A leucine on one of the target's helices sat in the middle of a patch where the starting nanobody laid its framework, CDR2 and CDR3 side by side. The target was a thioredoxin-like fold domain-containing protein from Paenibacillaceae, possibly just one domain of it. All structures and outcomes here were computed, so every effect on binding is a prediction drawn from modelled complexes.

Target: MLIEVVTAGPGCSICEKALKAVSQVALEYPQIETQELHVVDQFERLQELGIFSAGAILINRKVEFTSLPSLSKLRERVQDLLNT

Starting nanobody: QVQLVESGGGSVQAGGSLRLSCAASGNTSGILAPGWFRQAPGKEREGVAALGPGFDDPYYADSVKGRFTVSLDNAKNTVYLQMNSLKPEDTALYYCAAEVRPPPAGGGTSILKRYWGQGTQVTVSA

Predicted structure:
Amino acid sequence: MLIEVVTAGPGCSICEKALKAVSQVALEYPQIETQELHVVDQFERLQELGIFSAGAILINRKVEFTSLPSLSKLRERVQDLLNT
Amino acid sequence: QVQLVESGGGSVQAGGSLRLSCAASGNTSGILAPGWFRQAPGKEREGVAALGPGFDDPYYADSVKGRFTVSLDNAKNTVYLQMNSLKPEDTALYYCAAEVRPPPAGGGTSILKRYWGQGTQVTVSA
């Protein structure tokens, strides 16, 4: 399972919060990989997906959250996807 | 680059206690989340405990809730796993793990890296 977090430039507190939340959930399962998608370098992909908010989350390359969810919502969705 | 070194494993009787330590060295400022995994013989590796955002709000697997406590000593860059009321089912190789954000290198995609320790054996006899 790949979890991708949309991040903005330096000093983004929402980006740090999102990365830390996703990283905790990733440590619940050994098969989860995590990566950042920087808005500048991934502009065309994010524009096509209609995503422009830092903290948006993709799971297995699909948009799951357009902004940072609560930790419990993130965990619940990850668990649902691992069970299917 | 981060190195993780576990210690504190050993053999105990059921109902006993052990405290595992995981000392982190290298570029520790990039650590986003530290945690513990375990792997019993013939089973897949499973998550045991992890610290949450701000290194509080811990996660525990259901099988260890109320018995295990994860904690951090910031001054020593050391993560602990206090294991109480141990059961034979807790017998496994225990791994420290950390999710790390690499330093900015320019470019748009950064793969977060998970670093693993070598593992420390915990054996609980009936």

Numbering is sequential along each chain, and the leucine was target L27. Each candidate carried mutations in the nanobody and was compared with the reference, meaning the best design so far.

L32F changed a CDR1 leucine that rested on L19, K20 and S23 of the target helix. The calculation disfavored it. No reliable pose emerged, so crowding by the larger ring is only a guess.

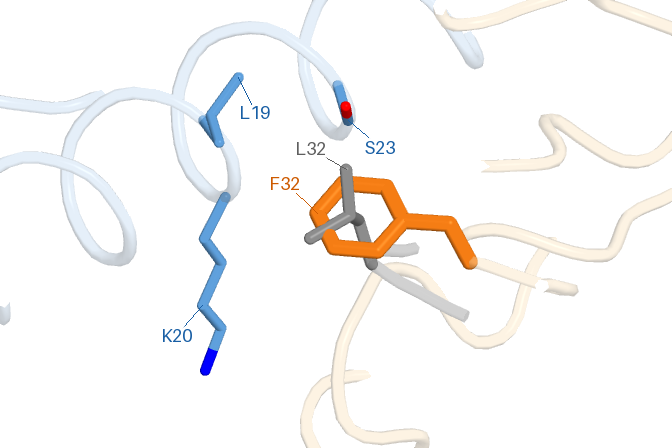
L32F by target L19, K20 and S23, with the old side chain gray, the new one orange and the target's residues blue. Dashes in these pictures mark polar contacts in a single prediction; the discussion ignores those that don't recur across predictions.

L32V shortened that same helix-facing leucine. The calculation was essentially indifferent, and the reference stayed. Valine reached the same target residues, suggesting that a smaller aliphatic group was enough here.

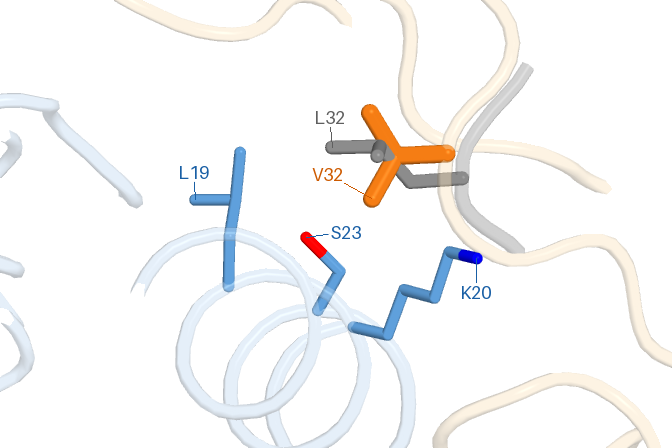
L32V by target L19, K20 and S23.

G107L gave a side chain to a CDR3 glycine that only grazed target H38 and D41. It was strongly favored and became the reference. The leucine lay against target P10, while nanobody G106 and T109 gained hydrogen bonds to target H38. Covering the nonpolar proline ring probably helped settle the loop.

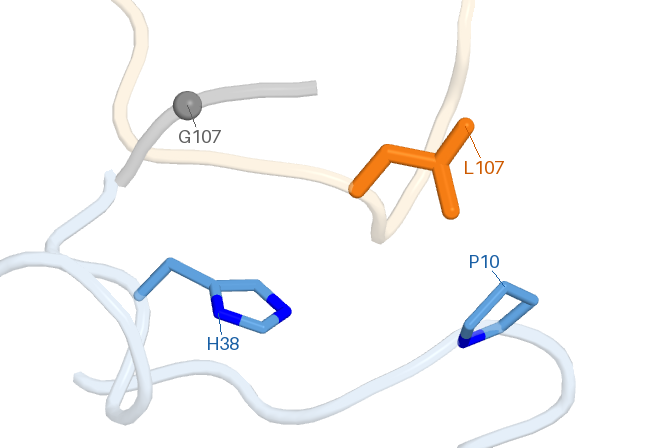
G107L with target P10 and H38, the old binder overlaid on the new pose.

L112H replaced a CDR3 leucine that touched target L19 and T34 and paired its backbone with T34. The calculation came down heavily against it. Histidine kept the pairing and added hydrogen bonds to target T34 and E36, but it lost L19, as did nanobody L32 and R101. The polar contacts apparently could not pay for a broken hydrophobic cluster.

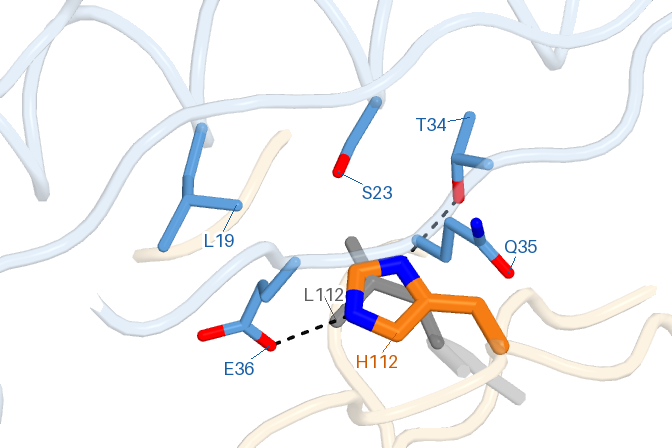
L112H among target L19, S23, T34, Q35 and E36.

G52S altered a CDR2 glycine that had little contact beyond a brush with target Q24. This candidate was favored and took over as the reference. Serine nestled against target K20 and Q24, with a backbone hydrogen bond to Q24, and nanobody F55 reached target K17. A small, neutral side chain seemed to fill spare room beside the helix.

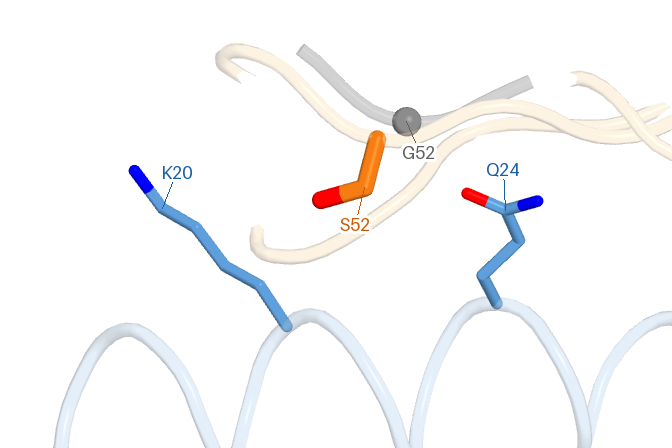
G52S beside target K20 and Q24.

F55E+Y59K swapped CDR2 aromatics for charged residues. F55 had covered target K17, K20, A21 and L71, and Y59 had leaned on target E28. The pair was strongly disfavored. The glutamate found no stable partner, while the lysine stayed on E28 but also approached the positive charge of target R75. Lost aromatic packing and repulsion were both plausible causes, and this candidate could not separate them.

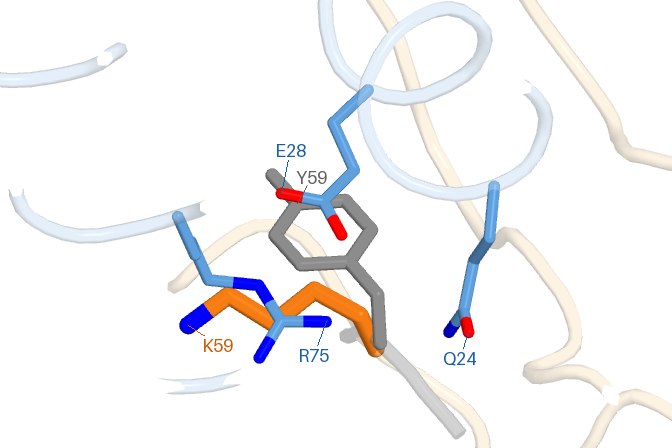
Y59K near target Q24, E28 and R75.

P58K+E99I combined a change at a CDR2 proline, scarcely in contact with target Q24, with one at a CDR3 glutamate that lay on target S23 and L27 and hydrogen-bonded to T34. The calculation favored the combination, and both mutations were carried forward. K58 remained marginal, whereas I99 sat on target S23, A26 and L27, and framework G47 gained a backbone hydrogen bond with target E28. Removing a charge from a largely nonpolar patch was an attractive explanation, but neither mutation was tested alone.

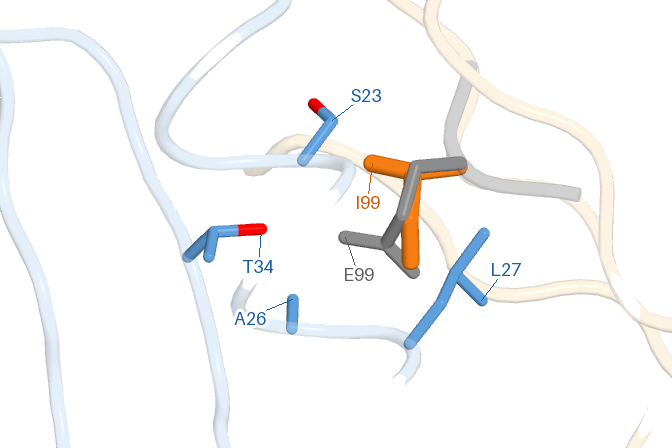
E99I with target S23, A26, L27 and T34.

I99M exchanged that isoleucine, seated on target S23, A26 and L27, for a longer, unbranched side chain. It was disfavored by a wide margin. The model gave no trustworthy pose to inspect, but hydrophobicity alone was evidently insufficient, and isoleucine's compact shape may have mattered.

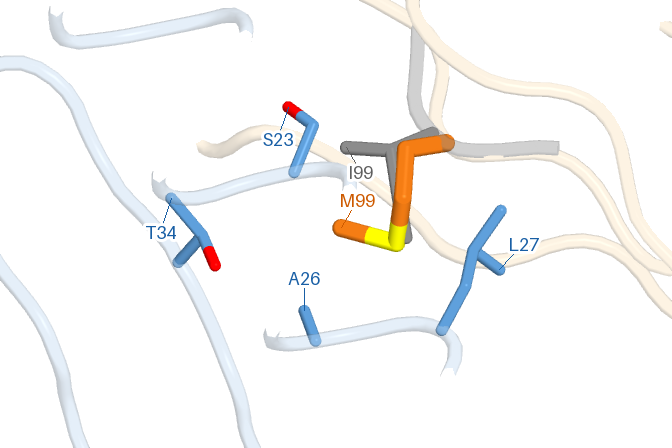
I99M with target S23, A26, L27 and T34.

T109D changed a CDR3 threonine that touched target L37 and hydrogen-bonded to D41 and the backbone of H38. The calculation strongly disfavored it. Aspartate kept some of those bonds and reached target Q42, but it left L37 and put a negative charge beside D41. Repulsion may have compounded the lost packing.

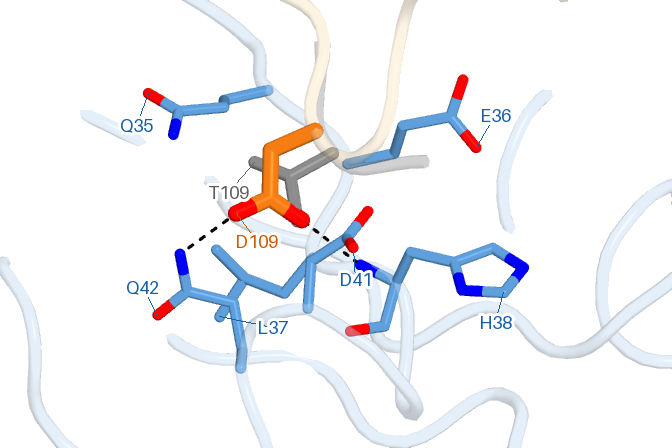
T109D near target Q35, E36, L37, H38, D41 and Q42.

T109N put a neutral amide in place of the same threonine, next to target L37, H38 and D41. This too was heavily disfavored. Asparagine held only target Q42, so charge could not be the whole story at this position. Both replacements lost L37 and the bond from nanobody G106 to target H38, suggesting that threonine's methyl and hydroxyl together positioned the loop.

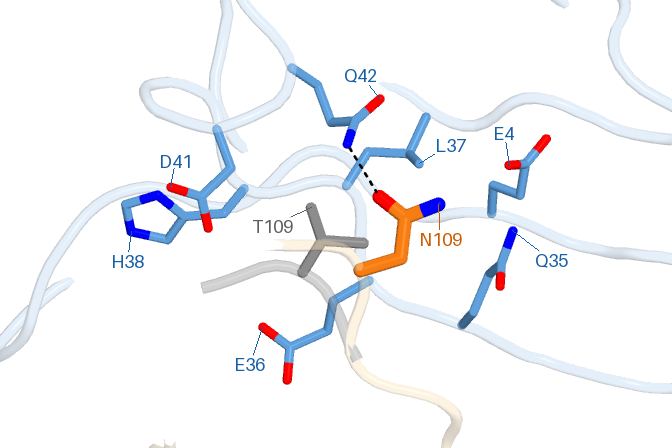
T109N near target E4, Q35, E36, L37, H38, D41 and Q42.

L112P returned to the leucine that now contacted target L19, T34 and Q35 and paired its backbone with T34. The result was strongly disfavored by the calculation. Proline, which has no backbone NH to donate, lost the pairing and touched only Q35. Like histidine it also gave up L19, pointing to that packing as a likely shared cause.

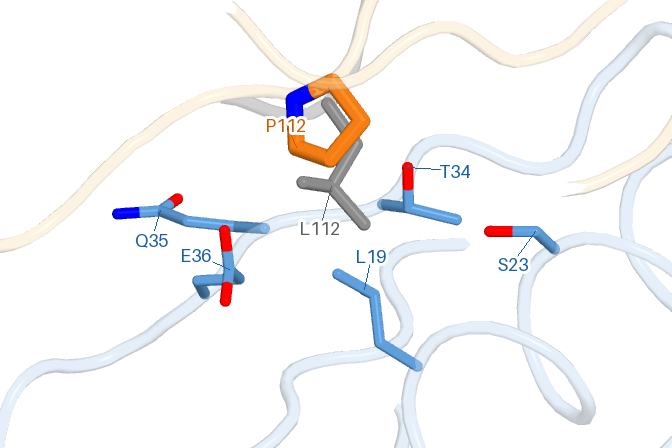
L112P among target L19, S23, T34, Q35 and E36.

S52D added a charge where serine lay against target K20 and hydrogen-bonded to Q24. The calculation disfavored it sharply. Despite the nearby lysine, aspartate made no salt bridge and merely skimmed Q24, and nanobody P53 lost its backbone bond to K20. The space that suited serine was probably too tight or too sheltered for a carboxylate.

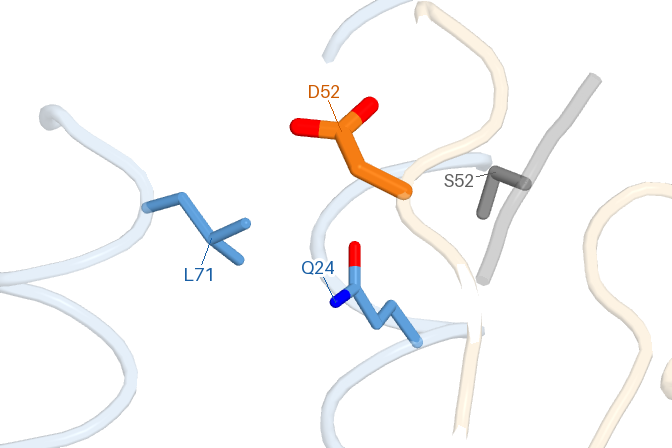
S52D with target Q24 and L71, the old binder overlaid on the new pose.

L51M+L107P changed a CDR2 leucine that hardly met target Q24, along with the CDR3 leucine on target P10. This candidate was disfavored. M51 stayed peripheral, while P107 contacted target D41 instead of P10, and nanobody G106 and T109 lost their bonds to target H38. That resembled an undoing of G107L, although a contribution from L51M could not be excluded.

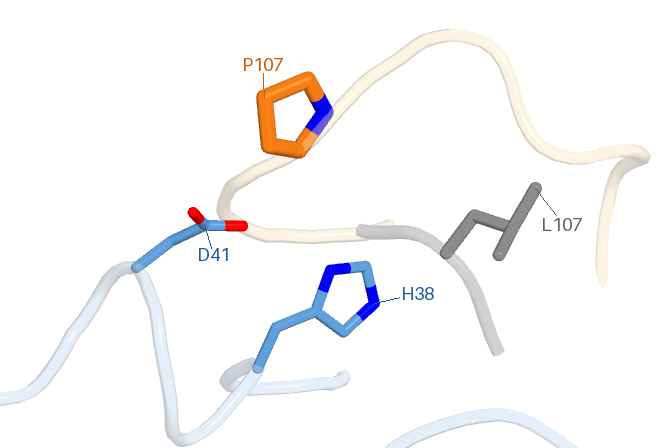
L107P with target H38 and D41, the old binder overlaid on the new pose.

D57Q+G108K involved a CDR2 aspartate that touched target L71 and bonded to Q24 through its backbone, plus a CDR3 glycine at the fringe of target E36, H38 and D41. Together they were strongly disfavored. Both positions kept their contacts, and lysine gained no salt bridge. Nanobody R101 slipped off target L19, but the contacts did little to explain so large a drop or to assign it to either mutation.

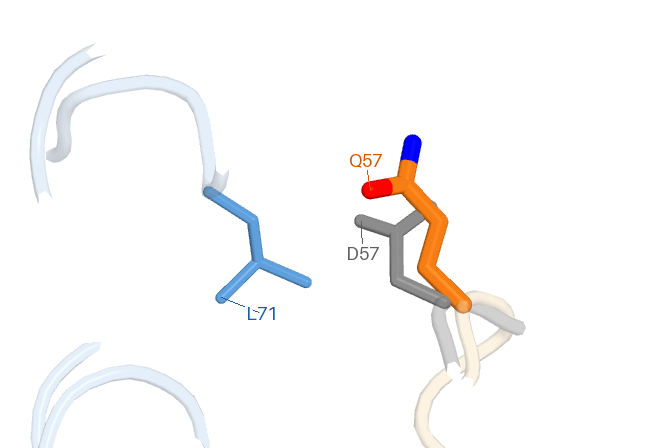
D57Q beside target L71.

D57S shortened the same aspartate beside target Q24 and L71. Here the calculation also went strongly against the change. Serine kept the backbone bond but lost L71, and nanobody A33, S52 and F55 all lost contacts with target Q24. Since glutamine had retained L71 in a candidate that also fared badly, aspartate may have mattered more for shaping CDR2 than for that contact.

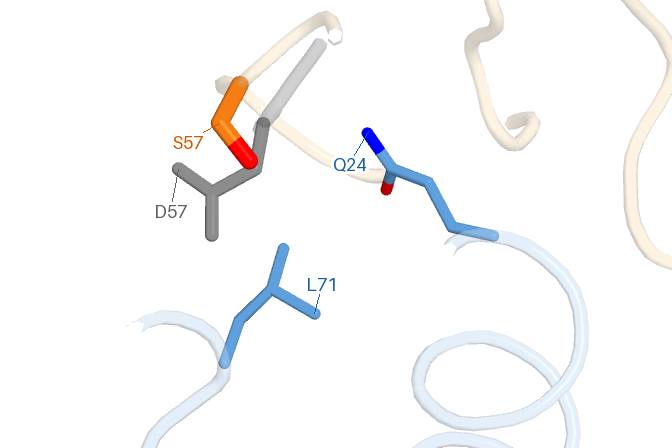
D57S beside target Q24 and L71.

A50L enlarged a CDR2 alanine that sat on target L27. The calculation disfavored it. Leucine spread onto target Q24 and E28 as well, but framework F37 lost target Y29 and P30, and G47 lost its bond to target E28. The extra bulk probably propped the framework away from the target.

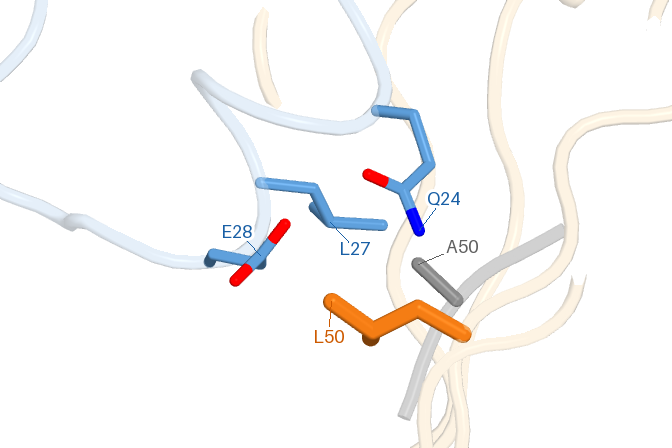
A50L against target Q24, L27 and E28.

The best design overall was G52S+P58K+E99I+G107L. The calculation strongly favored it over the starting nanobody and modelled its interface with confidence.

Final nanobody: QVQLVESGGGSVQAGGSLRLSCAASGNTSGILAPGWFRQAPGKEREGVAALSPGFDDKYYADSVKGRFTVSLDNAKNTVYLQMNSLKPEDTALYYCAAIVRPPPAGLGTSILKRYWGQGTQVTVSA

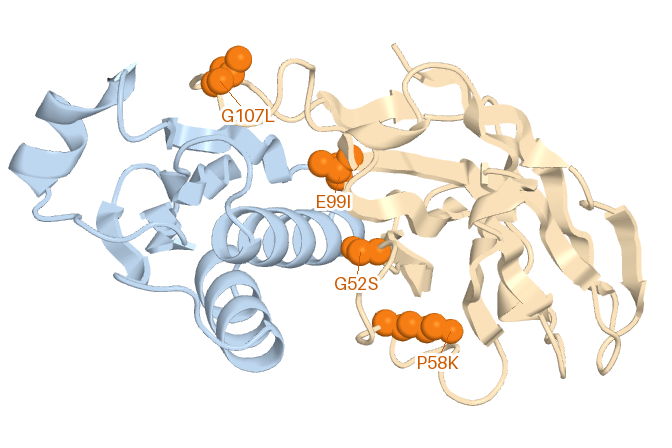
The whole final complex, with the target pale blue, the binder pale orange and the side chains that differ from the start as orange spheres.

For this target, the predictions favored close, shape-matched nonpolar cover on the helix. Target L27 was best served by nanobody F37, a small A50 and a branched I99. Target L19 called for leucine at nanobody position 112, supported by leucine or valine at 32. Around target K20 and Q24, the preferred CDR2 had a small, neutral serine at 52 and aspartate at 57. It also kept the aromatics F55 and Y59, though these were only tested together.

Along the target's strand, the favored designs kept the backbone pairing of nanobody S110 and L112 with target E36 and T34, as well as the salt bridge from nanobody R101 to target E36. They held threonine at 109 against target L37, H38 and D41, and leucine at 107 on target P10. The predictions argued against extra bulk at nanobody positions 32 and 50, methionine at 99, aspartate at 52, aspartate or asparagine at 109, and any trade of the packing on target L19 for polar contacts.